# Mutating a minibinder against a bacterial non-canonical purine NTP pyrophosphatase

The target is a bacterial non-canonical purine NTP pyrophosphatase.

Target sequence: MKKVTFITGNQNKADYLAKFLNHPIDHRKIDLDEIQSSDLKEIIEHKVREAYKKIKKPVIVEDVSLEFKALGGLPGPFIRFFVDNMSLQSICSLLNGKDRTAMAKCAIGYFDGTTLKIFEKEAKGKIVKKPSGKNGWDWDKIFIHDGHAVTRASLDDIGYQKAYSMMKPLAKLKKFFKDNNL

Starting minibinder: MSKKEKSEKISKKIEKLIDEFVELYKSKKKDLKKIEKLYDKADKAKRKAKKIGDKENVETLYIAEIAVLASISLINGISLKEIVRRRRERRR

Computed backbone of the complex, before any changes:
């Protein structure tokens, strides 16, 4: 069985992915060079190649983008910087009196030295006026998926897992693992 | 004017600053000089919010500043970290 390493400092993300894929997933936190781009696919390709250079083993990386329509698509891939440096309430307040439509995007990159694959998914939703819910982490407390009435953080565990998969390309990743006997 | 009334005035200024920013960012011609002036307007409003202890608007204006700097990063290809560093050095 091929060991695959998920480059993340979040054990919960790694555990969830291992369970979903029914496949052993190690995790490791590594400082990686970042490129400045609004193109999440370009960012993830650079990131996964840098991760492979450092560990020389099959690797998965992930990046997310949260686009606010009223801000012309910002913060986009800069969302991590915003969450790390500001309160969630202040992020919500940026949209006061404006269209609260948002697009959540996720890209996952796989590279094993020979095969490079990039998986993408997106989900439309909106940004709440006030953070809510106790489940999940980060901007889960401010984003409502289309078709839902509450934030991801306000859903129970089953509902959270379903909503989580709406913007994460996990089914595509699982199919890739199956098709390649990983 | 009460703290609440001053805060509401700052909040309305934030809404207008964001509208102006989005108009400039979405235009085909990126007017970098006007975008940079929006940074200065946001910073001035942030100092006013600090003076009156309006912590919520201070954080919101910091985010607005970062949004402006992120757009400059995409236009120039210079990293957001480097642009933030350069702004700090200009303030002495």
């Amino acid at each position: 069985m091929k060991k695959v390493t998920f480059i993340t400092g979040n054990q919960n993300k790694a555990d969830y992915l291992a369970k979903f894929l029914n496949h052993p997933i190690d995790h490791r936190k590594i400082d990686l060079d970042e490129i400045q781009s609004s193109d999440l696919k370009e960012i993830i390709e650079h990131k996964v190649r840098e991760a492979y250079k450092k560990i020389k083993k099959p690797v998965i990386v992930e990046d997310v983008s949260l686009e606010f329509k009223a801000l012309g698509g910002l913060p986009g891939p800069f969302i991590r910087f915003f969450v790390d440096n500001m309160s969630l309430q202040s992020i919500c307040s940026l949209l006061n009196g404006k269209d609260r439509t948002a697009m959540a995007k996720c890209a996952i990159g796989y590279f094993d030295g020979t095969t490079l694959k990039i998986f993408e998914k997106e989900a439309k939703g909106k940004i709440v006026k006030k953070p809510s819910g106790k489940n999940g982490w980060d901007w889960d407390k401010i984003f409502i998926h289309d078709g839902h009435a509450v934030t991801r953080a306000s859903l129970d565990d089953i509902g959270y897992q379903k909503a989580y998969s709406m913007m994460k390309p996990l089914a595509k990743l699982k199919k890739f693992f199956k098709d390649n006997n990983l | 004017m009460s703290k609440k009334e001053k805060s509401e005035k700052i909040s309305k200024k934030i809404e207008k600053l964001i509208d102006e920013f989005v108009e400039l960012y979405k235009s085909k011609k990126k007017d970098l000089k006007k975008i940079e002036k929006l940074y200065d307007k946001a910073d001035k409003a942030k100092r006013k919010a600090k003076k009156i202890g309006d912590k919520e608007n201070v954080e919101t204006l910091y985010i607005a500043e970062i949004a402006v700097l992120a757009s400059i990063s995409l236009i120039n290809g210079i990293s957001l970290k480097e642009i933030v560093r350069r702004r700090r050095e200009r303030r002495r």

All structures and binding effects here are predicted by computer, not measured.

## Round 1: Glutamine in place of Glu59

The variant with glutamine in place of Glu59 is set against the template (the best design so far, here the starting one), and its predicted binding is inferior. From the binder's helix 3, glutamate hydrogen-bonds to the target's Ser87 and Ser90. Neutral glutamine may be a weaker partner for these serines, but the variant cannot be placed reliably on the target. Glu59 stays.

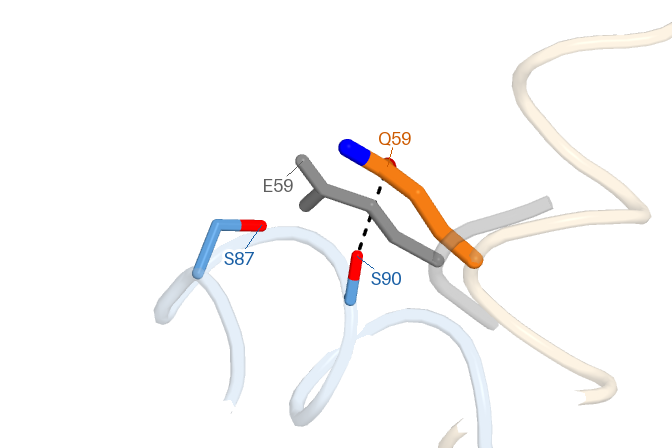
Glutamine (orange) in place of Glu59 (gray), with target Ser87 and Ser90 (blue). In every panel, a dashed line is a polar contact in that particular model; only those that persist from model to model count as bonds in the text.

## Round 2: Leucine in place of Thr60

Next to the template, the variant with leucine in place of Thr60 is predicted to bind better. On helix 3, threonine rests against target Leu94, while leucine reaches target Ser93. A longer, nonpolar side chain probably covers this stretch of target helix more fully, although contacts also shift elsewhere. This variant becomes the template.

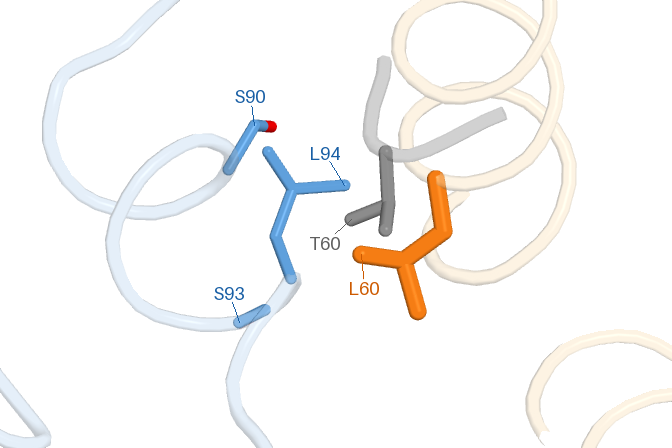
Leucine in place of Thr60, with target Ser90, Ser93 and Leu94.

## Round 3: Methionine in place of Leu74

Predicted binding with methionine in place of the binder's Leu74 worsens sharply. This helix 3 leucine sits against the target's Ser37, Ser38 and Phe78. The variant yields no trustworthy bound structure, so it is only a guess that flexible methionine fits less snugly than branched leucine. The mutation is dropped.

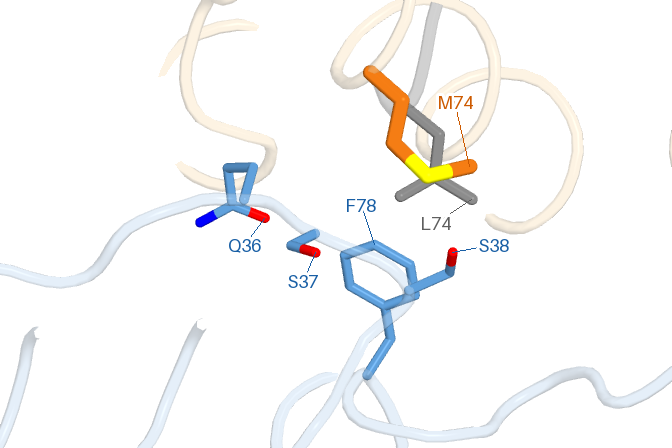
Methionine in place of binder Leu74, with target Gln36, Ser37, Ser38 and Phe78.

## Round 4: Leucine in place of Ala64

With leucine introduced in place of Ala64, computed affinity holds about steady. Neither residue makes lasting contact with the target from this spot on helix 3, so the added bulk presumably has nothing to grip. The template keeps alanine.

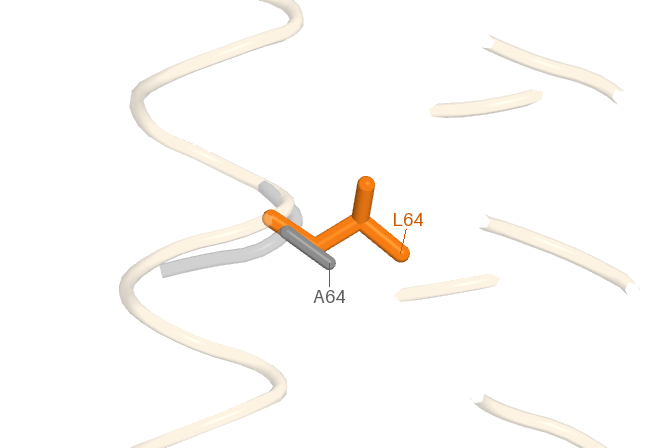
Leucine in place of Ala64, with no target residue close enough to show.

## Round 5: Leucine in place of Ala67

With leucine in place of Ala67, the modelled association seems to improve greatly. Alanine, also on helix 3, only grazes the target's Leu74 and Phe82. Leucine nestles against both and reaches target Leu71 and Leu94 as well, apparently filling a hydrophobic hollow that alanine leaves mostly empty. Leu67 joins Leu60 in the template.

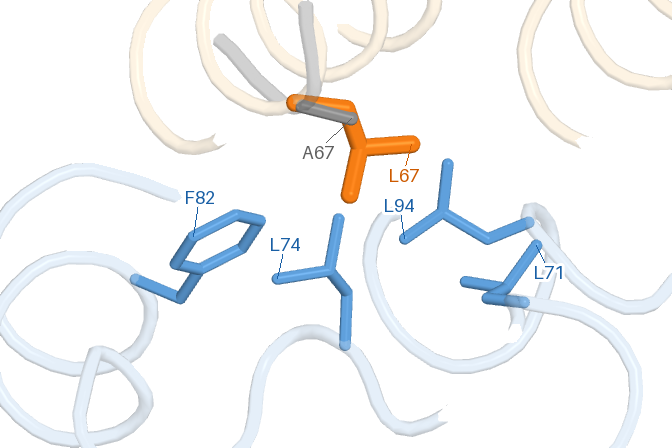
Leucine in place of Ala67, with target Leu71, Leu74, Phe82 and Leu94.

## Round 6: Tyrosine in place of Leu80

Set against the template, the variant with tyrosine in place of Leu80 shows far inferior predicted binding. From helix 4, leucine lies against the target's Phe78 and Phe81. Tyrosine keeps only Phe81, and binder Tyr25, Ile63 and Ser73 also lose contacts, suggesting that the long ring nudges the binder out of position. Leu80 stays.

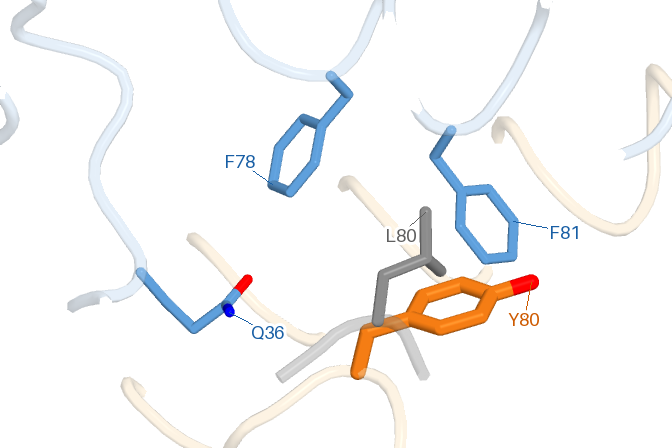
Tyrosine in place of Leu80, with target Gln36, Phe78 and Phe81.

## Round 7: Glutamine in place of Leu80

Next to the template, the variant with glutamine in place of Leu80 is expected to bind far worse. Glutamine leaves both target phenylalanines and touches target Gln36 instead. A polar amide is probably poor cover for that oily surface, and the mutation is discarded.

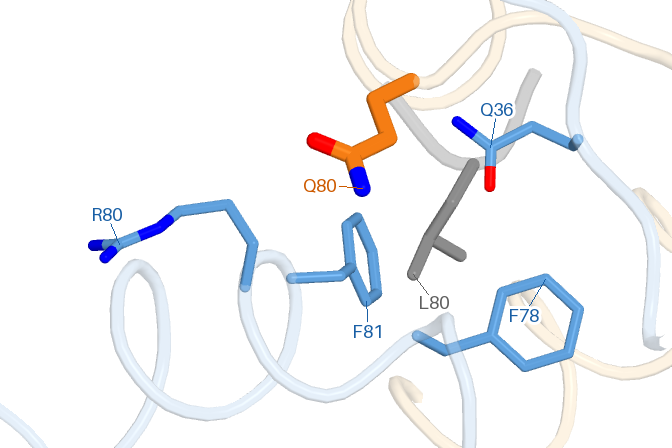
Glutamine in place of Leu80, with target Gln36, Phe78, Arg80 and Phe81.

## Round 8: Tryptophan in place of Glu59

Computed binding with tryptophan in place of Glu59 worsens greatly. Glutamate's hydrogen bonds to target Ser87 and Ser90 disappear, and the ring merely brushes those serines and nearby Asn85 and Met86. Together with the glutamine result, this suggests that the site favors a charged hydrogen-bond acceptor. The template is unchanged.

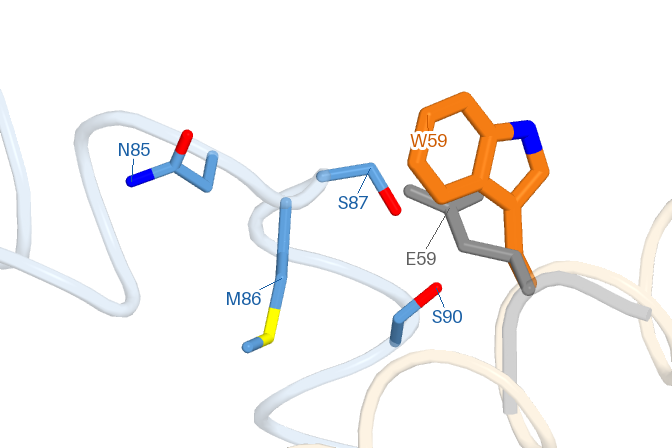
Tryptophan in place of Glu59, with target Asn85, Met86, Ser87 and Ser90.

## Round 9: Phenylalanine in place of Leu60

With phenylalanine introduced in place of Leu60, predicted affinity falls. In the current template, leucine touches target Ser93 and Leu94. Phenylalanine does too, but binder Leu67 loses contact with that same Leu94. The rigid ring may disturb neighboring packing, though the contacts offer no firm explanation. Leu60 remains.

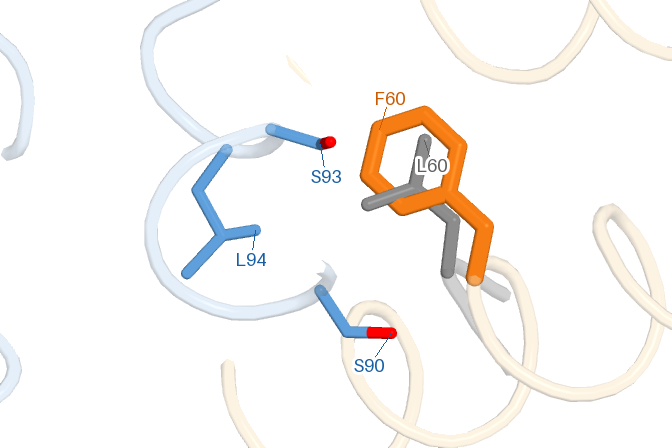
Phenylalanine in place of Leu60, with target Ser90, Ser93 and Leu94.

## Round 10: Histidine in place of Leu80

With histidine in place of Leu80, the modelled association seems to deteriorate severely. No dependable complex emerges, so its contacts are unknown. Histidine's polar ring plausibly suits target Phe78 and Phe81 much less well than leucine, which is retained.

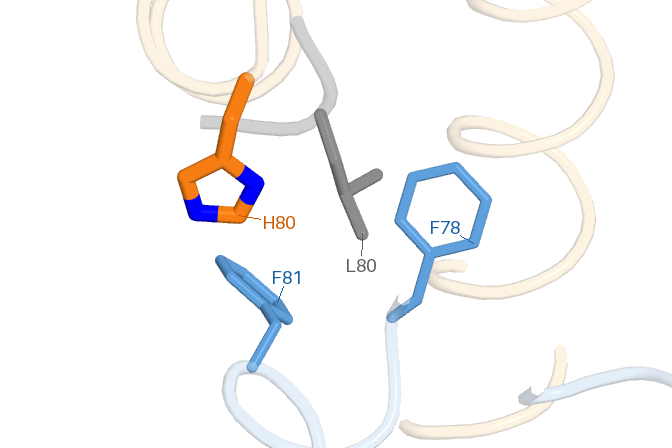
Histidine in place of Leu80, overlaid on the earlier design's pose, with target Phe78 and Phe81.

## Round 11: Phenylalanine in place of Leu80

The variant with phenylalanine in place of Leu80 is set against the template, and its computed binding is inferior. The ring keeps leucine's contacts with target Phe78 and Phe81, but binder Ser73 loses the former and binder Val84 the latter. The penalty is milder than with tyrosine, glutamine or histidine, suggesting that nonpolar character matters here and compact shape helps too. Leucine stays.

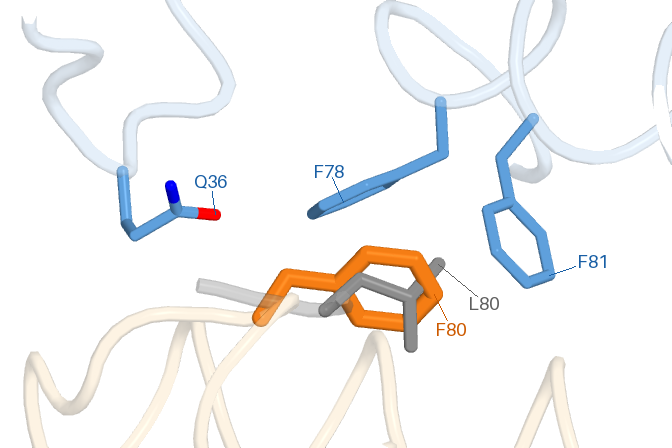
Phenylalanine in place of Leu80, with target Gln36, Phe78 and Phe81.

## Round 12: Phenylalanine in place of Leu67

Next to the template, the variant with phenylalanine in place of Leu67 is predicted to bind worse. The ring still meets the target's Leu71, Leu74 and Phe82, but misses its Leu94. This hollow seems to fit a branched side chain better than a flat one, and the template keeps Leu67.

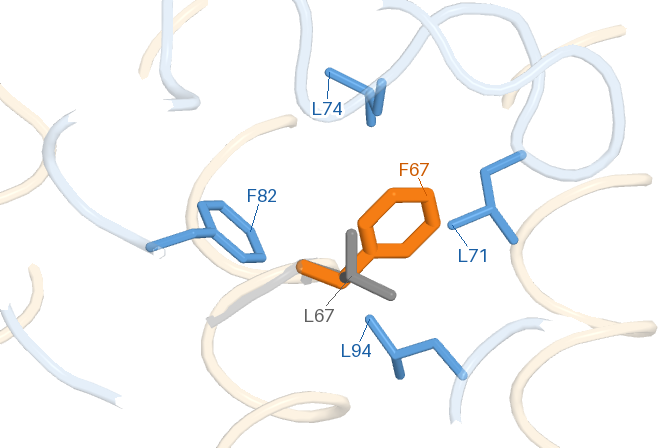
Phenylalanine in place of Leu67, with target Leu71, Leu74, Phe82 and Leu94.

## Round 13: Tyrosine in place of Ser73

Predicted binding with tyrosine in place of Ser73 worsens steeply. This helix 3 serine hydrogen-bonds to target Gln36 and touches target Phe78. Tyrosine leans on Gln36 but loses both the bond and the Phe78 contact, while other contacts shift along helices 1 and 3. Its hydroxyl probably sits too far out to do serine's job. The mutation is dropped.

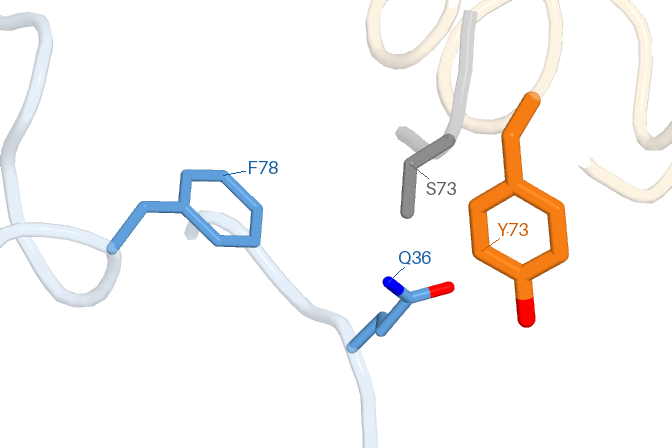
Tyrosine in place of Ser73, with target Gln36 and Phe78.

## Round 14: Alanine in place of Ile63

With alanine introduced in place of Ile63, computed affinity rises. From helix 3, isoleucine contacts the target's Phe82, Met86, Ser90, Ile91 and Leu94, of which alanine keeps only Ser90 and Leu94. Binder Ile18 gains contact with target Leu94 as binder Leu67 loses it.

The contacts alone do not explain the gain. Perhaps the smaller residue relieves crowding, one helical turn from the enlarged side chain at position 67. Ala63 enters the template.

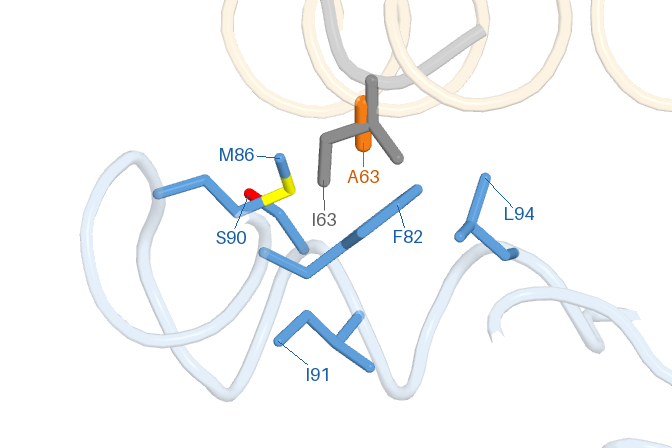
Alanine in place of Ile63, with target Phe82, Met86, Ser90, Ile91 and Leu94.

## Round 15: Arginine in place of Lys26

With arginine in place of Lys26, the modelled association seems to hold. Both side chains reach from helix 1 to target Gly72, and arginine adds a hydrogen bond to the backbone of target Lys69. Competition from water may leave that bond worth little. Lysine stays.

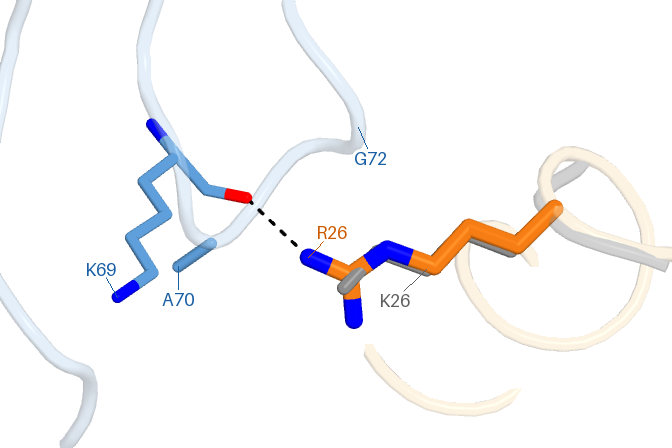
Arginine in place of Lys26, with target Lys69, Ala70 and Gly72.

## Round 16: Tyrosine in place of Leu60

Set against the template, the variant with tyrosine in place of Leu60 is practically indistinguishable in predicted binding. Tyrosine stays against target Ser93, hydrogen-bonds to its backbone, and trades target Leu94 for Asn96. The new bond may offset the cost of a ring seen with phenylalanine, though that mutation was made on a different template. Leu60 is kept.

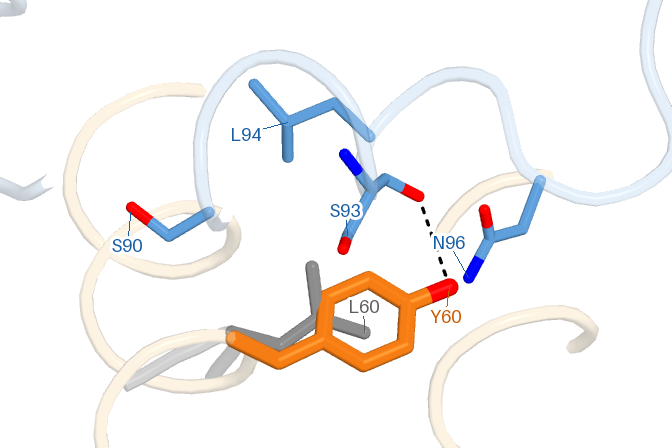
Tyrosine in place of Leu60, with target Ser90, Ser93, Leu94 and Asn96.

## Round 17: Proline in place of Tyr25

Next to the template, the variant with proline in place of Tyr25 is expected to bind about equally well. On helix 1, tyrosine rests against the target's Gly72 and Leu74, whereas proline makes no consistent contact. Those interactions apparently contribute little, though the contacts do not explain why a residue that usually disrupts helices is tolerated. Tyr25 remains.

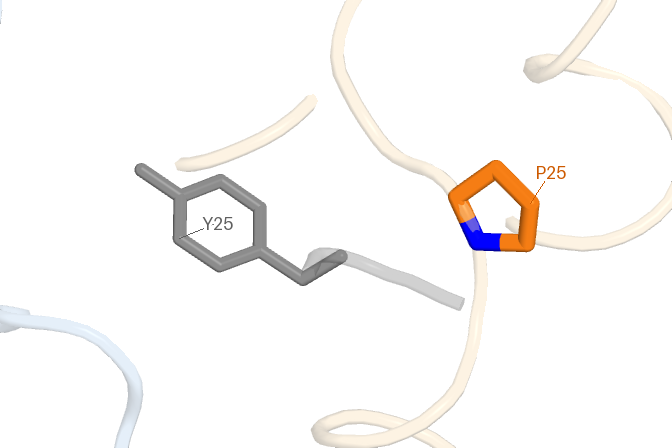
Proline in place of Tyr25, with the old binder overlaid on the new pose and no target residue close enough to show.

## The final design

The best design overall is the template from round 14, with leucine in place of Thr60, alanine in place of Ile63 and leucine in place of Ala67. It is predicted to bind far better than the start, and its interface is modelled with confidence.

Final sequence: MSKKEKSEKISKKIEKLIDEFVELYKSKKKDLKKIEKLYDKADKAKRKAKKIGDKENVELLYAAEILVLASISLINGISLKEIVRRRRERRR

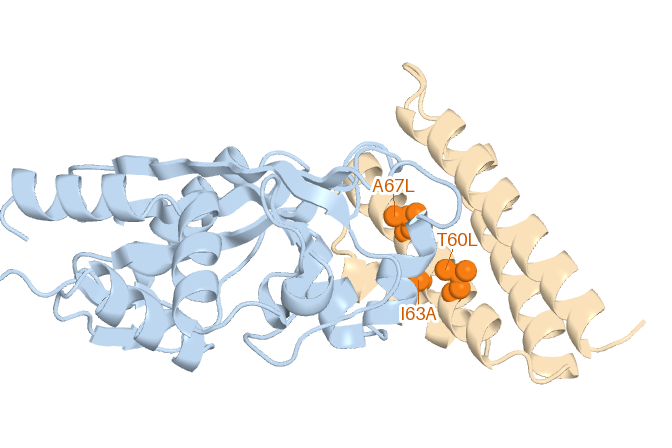
The whole final complex, with the target pale blue, the binder pale orange and the side chains that differ from the start as orange spheres.

## What this target wants from a binder

The predictions favor a hydrophobic face on helices 3 and 4, with side chains sized to fit. Leucine does best among the residues tried at binder position 67, against target Leu71, Leu74 and Phe82; at 74, against target Ser37, Ser38 and Phe78; and at 80, against target Phe78 and Phe81. Position 60 takes leucine or tyrosine beside target Ser93. With Leu67 present, position 63 prefers small alanine to isoleucine.

Polar residues flank that face: glutamate at 59 for target Ser87, and serine at 73 for target Gln36. Helix 1 adds packing through Ile18, Phe21 and Val22, and a salt bridge from Asp19 to target Lys98, though no mutation tests their importance.

The predictions argue most strongly against polar side chains at 80, large rings at 59 or 73, methionine at 74 and alanine at 67. Phenylalanine at 60, 67 or 80 and glutamine at 59 carry smaller but clear penalties, while the mutations tried at 25, 26 and 64 make little difference.